The binder covers a patch of major sperm protein isoform alpha, from Rhabditida, where an exposed strand edge runs into a loop bearing a methionine, with lysine and arginine side chains nearby.

Target sequence: MAQSVPPGDINTQPSQKIVFNAPYDDKHTYHIKITNAGGRRIGWAIKTTNMRRLSVDPPCGVLDPKEKVLMAVSCDTFNAATEDLNNDRITIEWTNTPDGAAKQFRREWFQGDGMVRRKNLPIEYNL

Starting minibinder, 64 residues: QNEKIIKILPPKARKVLEELIEALKKKGKNLPNFKKEGDRVYFKIDGNVTYFYSIKEGEFYFAQ

Predicted starting complex, target first:
Amino acid sequence: MAQSVPPGDINTQPSQKIVFNAPYDDKHTYHIKITNAGGRRIGWAIKTTNMRRLSVDPPCGVLDPKEKVLMAVSCDTFNAATEDLNNDRITIEWTNTPDGAAKQFRREWFQGDGMVRRKNLPIEYNL
Amino acid sequence: QNEKIIKILPPKARKVLEELIEALKKKGKNLPNFKKEGDRVYFKIDGNVTYFYSIKEGEFYFAQ
């Protein structure tokens, strides 16, 4: 029964992409607001294509309906003239939490039969 | 052992991890040890923070 219910939507601000601005000789940090726009508690987590440059804080959590979190997204220093800037992204994954689970993120929620939803936020590096 | 684990990964993932190792060296930080368990390659940065690369998903995860 609970496994057949797809997760509701999330909203993010920004909604489309994450933009960093030159120069890249100092660490840059911006915040993403993630909102549970659905009707059920979700567990959420972050994956990325490029852990060399990108980090997030917090990296995971649990959101009740209408609850929000501000997640820092940081870009470490790098040489924009020599490093490949393509294909960097942050992906938010989320799924419904099991009925009766404590409000504490558990990775195994993503590895069962329940549906996992994903939202990609590509990284744009202005030079 | 670490070199063997990294070499079995796709070229893009291997490059990301090699660049991460070089960045940690430049900062004078401890280098990660890699441990492959099934579909996942686990590693720690700065002590107890554990991350993994999923071979199936082809991406890095920040949380355990």
């Amino acid at each position: 029964m609970a496994q057949s219910v797809p997760p509701g939507d999330i909203n993010t601000q920004p909604s489309q992409k994450i933009v960093f601005n030159a120069p890249y000789d100092d660490k840059h940090t911006y915040h993403i607001k993630i909102t549970n726009a659905g009707g059920r508690r979700i567990g959420w987590a972050i994956k990325t294509t490029n852990m060399r440059r990108l980090s997030v804080d917090p990296p995971c959590g649990v959101l009740d309906p209408k609850e929000k979190v501000l997640m820092a997204v940081s870009c470490d220093t790098f040489n924009a003239a020599t490093e490949d800037l393509n294909n960097d992204r942050i992906t938010i994954e989320w799924t419904n939490t099991p009925d009766g689970a404590a409000k504490q993120f558990r990775r195994e929620w993503f590895q069962g039969d329940g549906m996992v939803r994903r939202k990609n936020l590509p990284i744009e590096y202005n030079l | 052992q670490n070199e063997k684990i990294i070499k079995i990964l796709p070229p893009k993932a291997r490059k990301v991890l090699e660049e991460l190792i070089e960045a940690l060296k430049k900062k004078g930080k401890n280098l990660p040890n890699f441990k492959k368990e099934g579909d996942r390659v686990y590693f720690k940065i700065d002590g107890n923070v554990t991350y993994f690369y999923s071979i199936k998903e082809g991406e890095f995860y920040f949380a355990q």

At the start, the binder's fourth strand and the loop after it pair with the backbone of target Ile46 and Thr48. Binder Phe43, Tyr51 and Phe60 gather around target Met51, while the binder's second helix lies against target Asn50 and Arg52. All structures and binding effects here are computed, not measured, and may be mistaken. Each design is made from, and compared with, the best so far, called the incumbent.

## Design 1: position 62

Swapping binder Phe62 to His gives a large predicted loss. In the incumbent, this ring sits just past the fourth strand, against target Ile46, Met51, Leu54, Val56, Pro59 and their neighbours. Histidine is probably too polar for that mostly hydrophobic patch, although the variant cannot be placed reliably on the target.

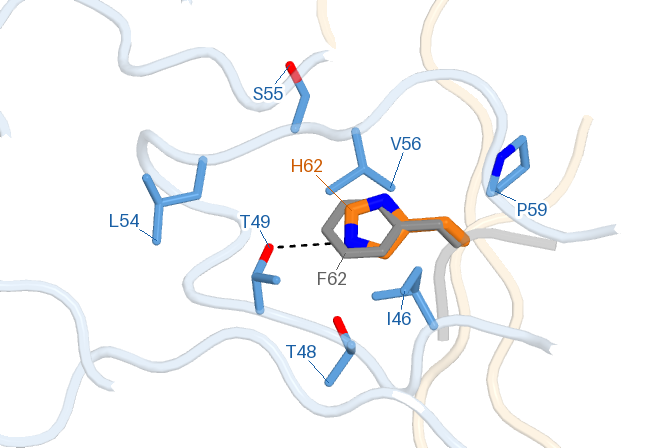
Binder Phe62 to His near target Ile46, Leu54, Val56 and Pro59, with the old side chain gray, the new one orange and target residues blue. In every panel, a dashed line is a polar contact in that particular model; the description keeps to bonds found in a majority of the models.

## Design 2: positions 16 and 43

With binder Val16 to Leu and Phe43 to Asn, predicted affinity decreases sharply. Val16, on the second helix, meets target Asn50 and Arg52, and Phe43, on the second strand, rests against target Met51. No dependable complex emerges. Putting an amide beside the methionine is a plausible cause, but the leucine may contribute.

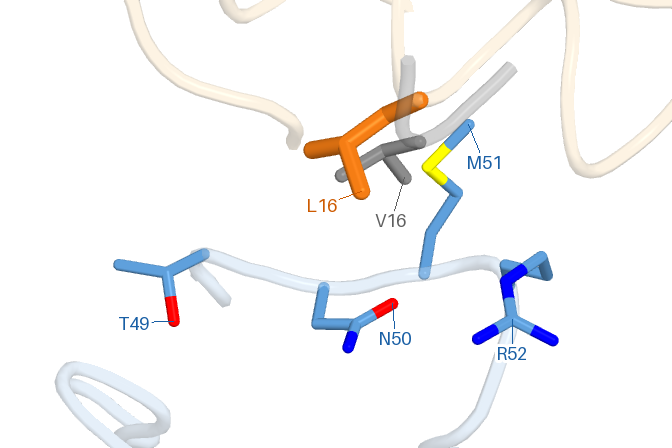
Binder Val16 to Leu beside target Asn50, Met51 and Arg52.

## Design 3: positions 59 and 60

Binder Glu59 to Asp with Phe60 to Ser is predicted to be strongly deleterious. On the fourth strand, Glu59 forms salt bridges with target Lys47 and Arg89, while Phe60 covers target Thr49 and Met51. The variant's placement is uncertain. Aspartate keeps the charge with less reach, and serine gives up the ring's nonpolar surface, so either could be responsible.

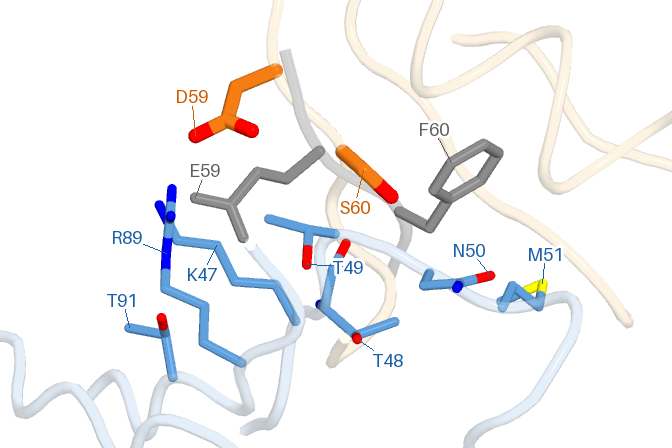
Binder Glu59 to Asp and Phe60 to Ser, overlaid on the earlier pose, near target Lys47, Met51 and Arg89.

## Design 4: positions 16 and 18

Binder Val16 to Ile and Glu18 to Leu bring a predicted gain. Ile16 touches target Asn50 and Arg52, as valine does, and position 18 makes no lasting target contact before or after. The contacts therefore leave the gain unexplained, though isoleucine may fill the space more snugly. Both helix swaps pass into the new incumbent.

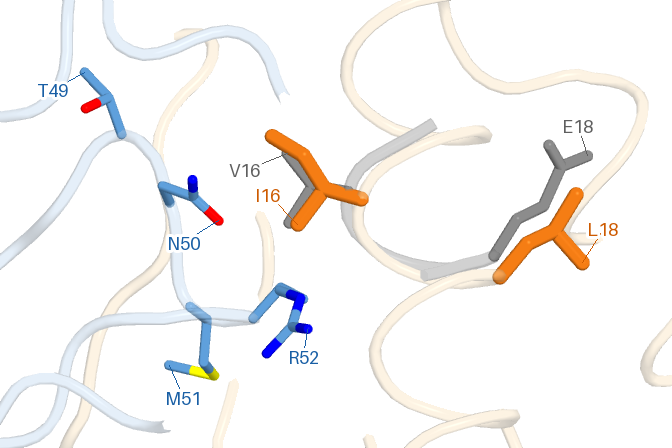
Binder Val16 to Ile and Glu18 to Leu, with target Asn50, Met51 and Arg52.

## Design 5: positions 40 and 57

Changing binder Arg40 to Ala and Glu57 to Asp produces a large predicted loss. Arg40, on the second strand, only grazes target Gln111, whereas the loop residue Glu57 forms a salt bridge with target Lys47. A shorter acid might miss that lysine, but the variant has no trustworthy bound structure, and losing the arginine could also matter.

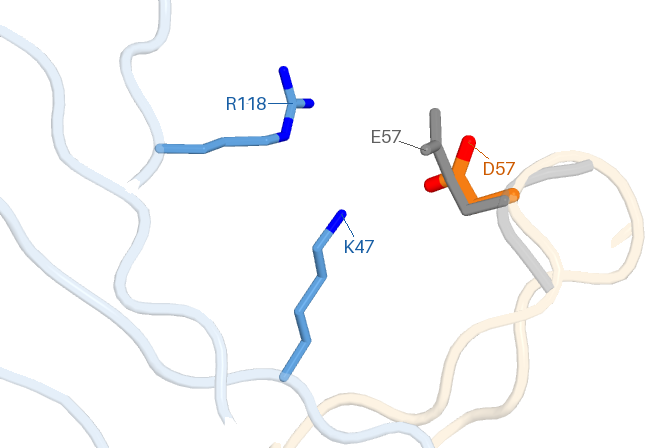
Binder Glu57 to Asp, superimposed on the earlier pose, with target Lys47 and Arg118.

## Design 6: positions 16 and 47

After binder Ile16 to Val and Gly47 to Asn, predicted affinity decreases. Val16 keeps target Arg52 but loses Asn50, while binder position 47, in a loop, has no persistent target contact either way. Thinner helix packing may be the cause. However, valine reaches both residues in the starting design, and replacing a glycine can strain a loop.

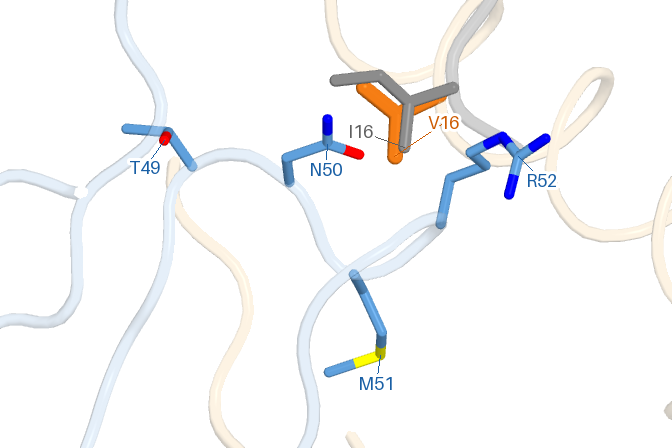
Binder Ile16 to Val next to target Asn50 and Arg52.

## Design 7: positions 27 and 59

Binder Lys27 to Gly with Glu59 to Gln is predicted to be highly deleterious. These swaps remove the charges that link Lys27 to target Asp76 and Glu59 to target Lys47 and Arg89, and no convincing complex results. Lost salt bridges are a likely reason, although glycine could also loosen the second helix.

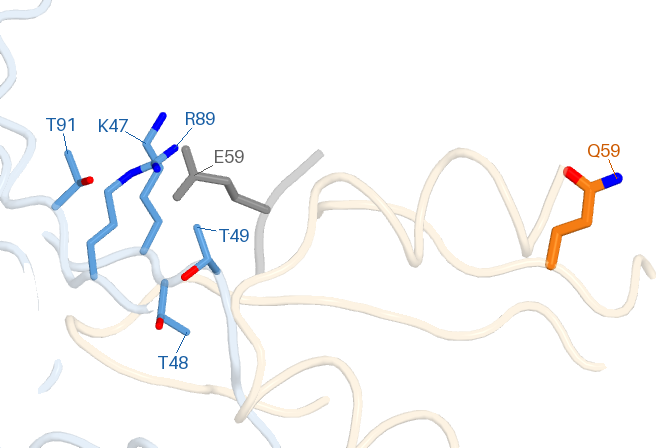
Binder Glu59 to Gln, overlaid on the earlier pose, near target Lys47, Arg89 and Thr91.

## Design 8: positions 52 and 59

Binder Phe52 to Trp and Glu59 to Arg lead to a large predicted loss. Phe52, on the third strand, only brushes target Arg107. Arg59 would bring a positive charge to target Lys47 and Arg89, where glutamate supplies a negative one. Repulsion is a reasonable inference, but the variant's position is unresolved and the tryptophan may add a cost.

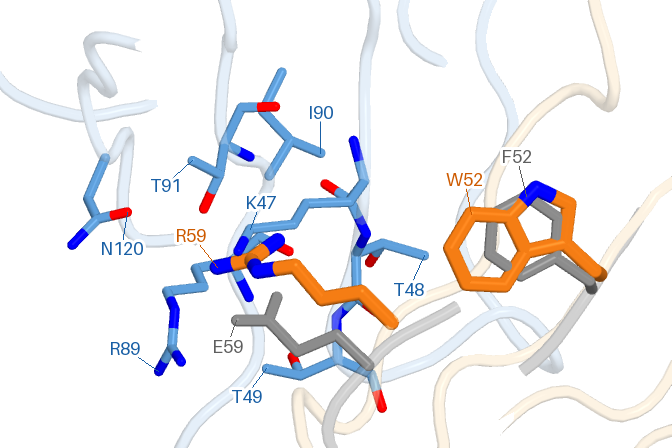
Binder Phe52 to Trp and Glu59 to Arg, set on the earlier pose, with target Lys47, Arg89 and Thr91.

## Design 9: position 52

On its own, binder Phe52 to Trp gives a predicted loss. The larger ring settles against target Arg107, which also gains a hydrogen bond from the backbone of binder Phe62. Meanwhile, binder Ile16 leaves target Asn50 and Arg52, and binder Glu19 leaves Arg52, suggesting a trade at the helix's expense. The deeper loss in design 8 points to an added penalty from Arg59.

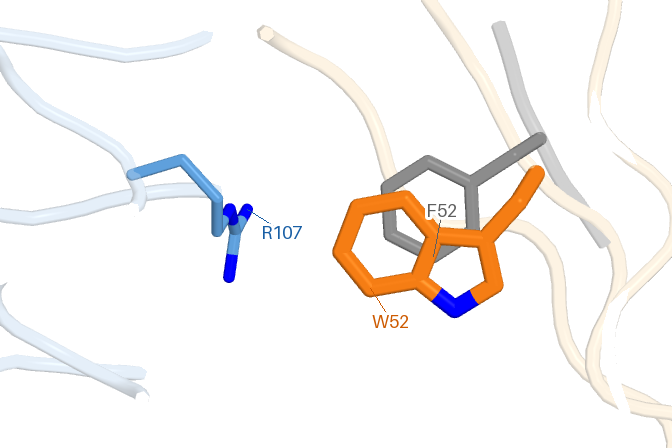
Binder Phe52 to Trp beside target Arg107.

## Design 10: position 51

When binder Tyr51 to Glu is the only swap, predicted affinity decreases steeply. The tyrosine, on the third strand, lies against target Met51, and the variant finds no reliable fit. A carboxylate is probably a poor partner for this nonpolar side chain, and losing the ring may also weaken the binder's own packing.

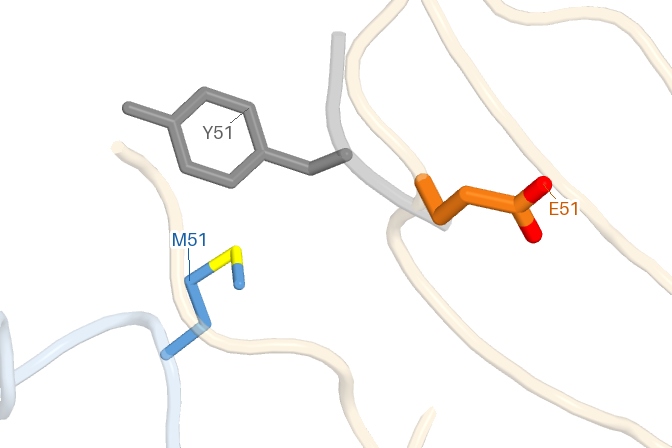
Binder Tyr51 to Glu, superimposed on the earlier pose, beside target Met51.

## Design 11: position 61

Binder Tyr61 to Trp is predicted to be beneficial. At this fourth-strand position, tyrosine rests on target Lys47, whereas tryptophan also reaches target Ala45, Ile46, Glu93 and Arg107. The broad indole plausibly helps by covering more of the sheet, including the nonpolar stems of its charged side chains. This design becomes the incumbent.

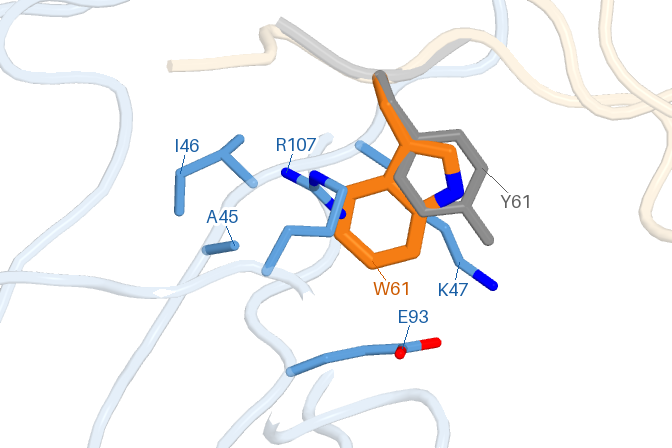
Binder Tyr61 to Trp among target Ala45, Ile46, Lys47, Glu93 and Arg107.

## Design 12: positions 40 and 43

Binder Arg40 to Met with Phe43 to Tyr yields a large predicted loss. Arg40 only skims target Arg107 and Gln111, while Phe43 contacts target Met51. The variant cannot be positioned with confidence. A hydroxyl may be hard to accommodate beside the methionine, but Arg40 is also replaced in design 5, so it may matter more than its light contacts suggest.

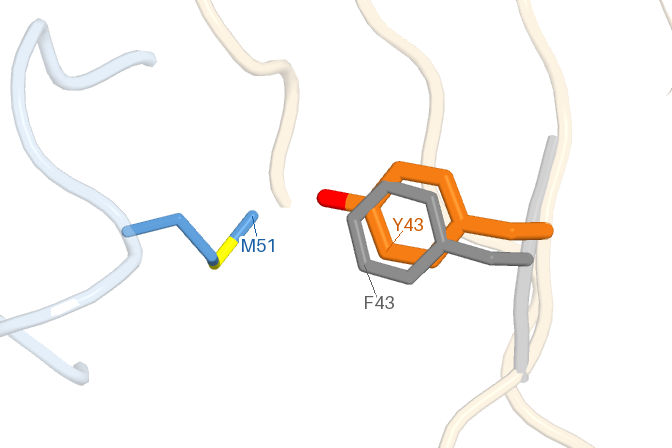
Binder Phe43 to Tyr next to target Met51.

## Design 13: positions 32, 52 and 61

With binder Pro32 to Asp, Phe52 to Trp and Trp61 to Tyr, predicted affinity increases. Tyr61 covers less than tryptophan but keeps target Lys47 and Arg107 and hydrogen bonds to target Glu93. Position 52 loses its contact with Arg107, and binder Leu20 now meets target Met51.

This sequence differs from design 9 only by Asp32, so that swap appears beneficial in this background. Neither residue at this loop position holds a target contact, so the effect may be indirect, perhaps through loop geometry. All three swaps carry forward.

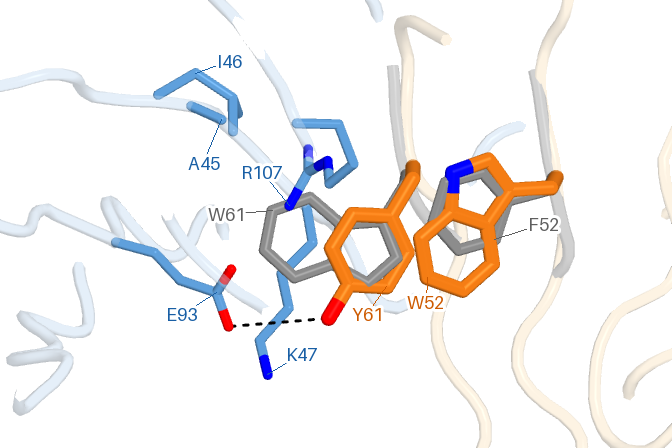
Binder Trp61 to Tyr and Phe52 to Trp, with target Lys47, Glu93 and Arg107.

## Design 14: positions 16 and 23

Binder Ile16 to Val with Ala23 to His is predicted to be deleterious. On the second helix, His23 presses against target Arg52 and Asp76, which alanine hardly reaches, and hydrogen bonds to Asp76. Binder Glu57 also gains a salt bridge with target Arg118. Val16, however, keeps target Asn50 and loses Arg52. Reduced packing there may outweigh the additions, or the histidine may carry its own cost.

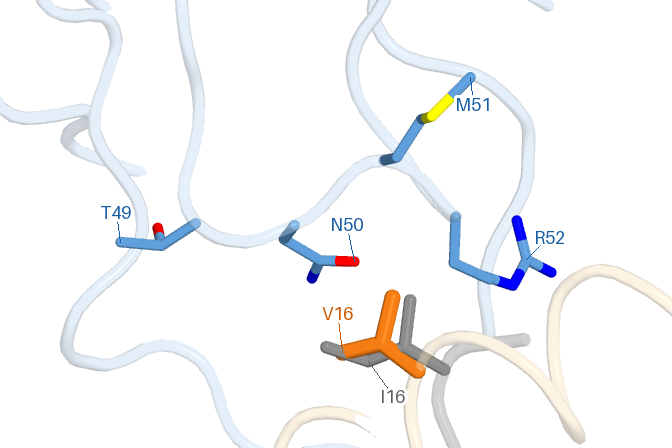
Binder Ile16 to Val alongside target Asn50, Met51 and Arg52.

## Design 15: positions 20 and 57

Swapping binder Leu20 to Ala and Glu57 to Val causes a large predicted loss. Leu20 reaches from the second helix to target Met51 and Arg52, and Glu57 pairs with target Lys47, though it lies near the like-charged target Glu93. No credible complex emerges. Losing the packing, the salt bridge or both presumably outweighs any relief from repulsion.

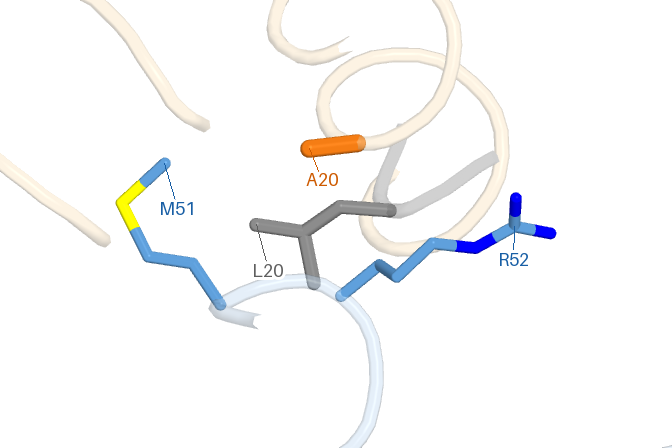
Binder Leu20 to Ala near target Met51 and Arg52.

## Design 16: positions 19 and 62

Binder Glu19 to Asp and Phe62 to Leu give a predicted gain. On the helix, Asp19 stays against target Arg52 and no longer sits near the negative charge of target Glu83. Leu62 covers less than phenylalanine, retaining target Thr48 and Met51, but restores a backbone hydrogen bond to target Ile46 that the incumbent lacks. Binder Glu59 leaves target Thr49 and gains a hydrogen bond to Thr91. Reduced repulsion or better strand pairing could explain the result, and both swaps are kept.

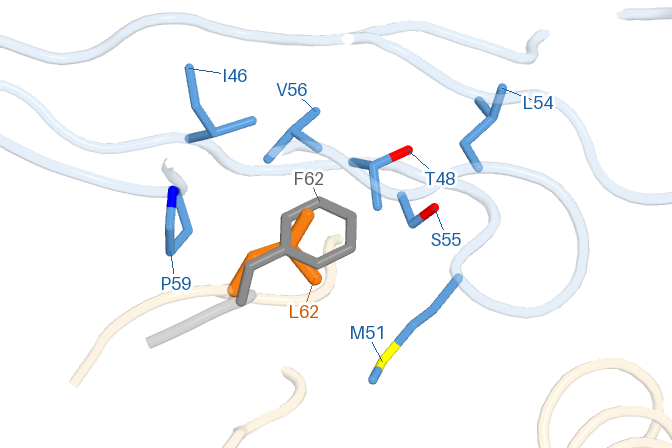
Binder Phe62 to Leu among target Ile46, Thr48, Met51 and Val56.

## The resulting binder

Design 16 is the best overall, with a large predicted gain over the start and a confidently modelled interface. It carries Val16 to Ile, Glu18 to Leu, Glu19 to Asp, Pro32 to Asp, Phe52 to Trp and Phe62 to Leu.

Final sequence: QNEKIIKILPPKARKILLDLIEALKKKGKNLDNFKKEGDRVYFKIDGNVTYWYSIKEGEFYLAQ

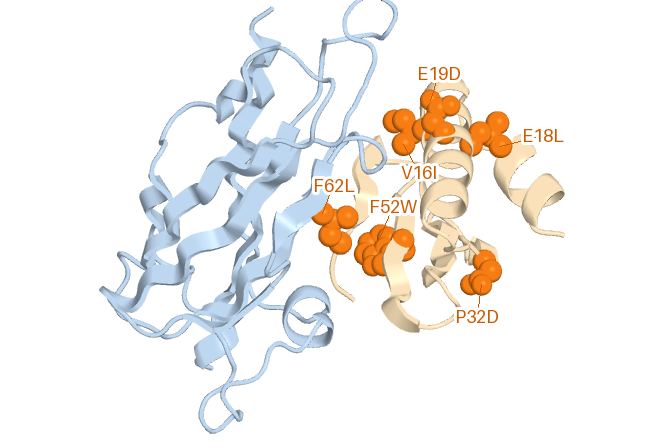
The whole final complex, with the target pale blue, the binder pale orange and side chains that differ from the start as orange spheres.

The predictions favor a binder that pairs with the backbone of target Thr48 and Ile46 through positions 60 and 62, and surrounds target Met51 with nonpolar surface from Leu20, Phe43, Tyr51, Phe60 and Leu62. Position 62 accepts leucine or phenylalanine, while position 61 suits a large aromatic, with tryptophan preferred in the only direct comparison.

Around that core, they favor glutamate at binder positions 57 and 59, facing target Lys47 and, for Glu59, Arg89. Along the binder's helix, the preferred set is Ile16 against target Asn50 and Arg52, Asp19 against Arg52, and Lys27 opposite target Asp76. Many of these preferences rest on combined swaps. Away from the contacts, binder Asp32 is favored alongside Trp52, which alone is a predicted loss.

The clearest things to avoid are histidine at binder position 62, glutamate at 51 and arginine at 59. With less certainty about individual causes, the predictions also disfavor shortening or neutralizing Glu57 or Glu59, replacing Arg40, and putting small or more polar side chains at 20, 43 or 60.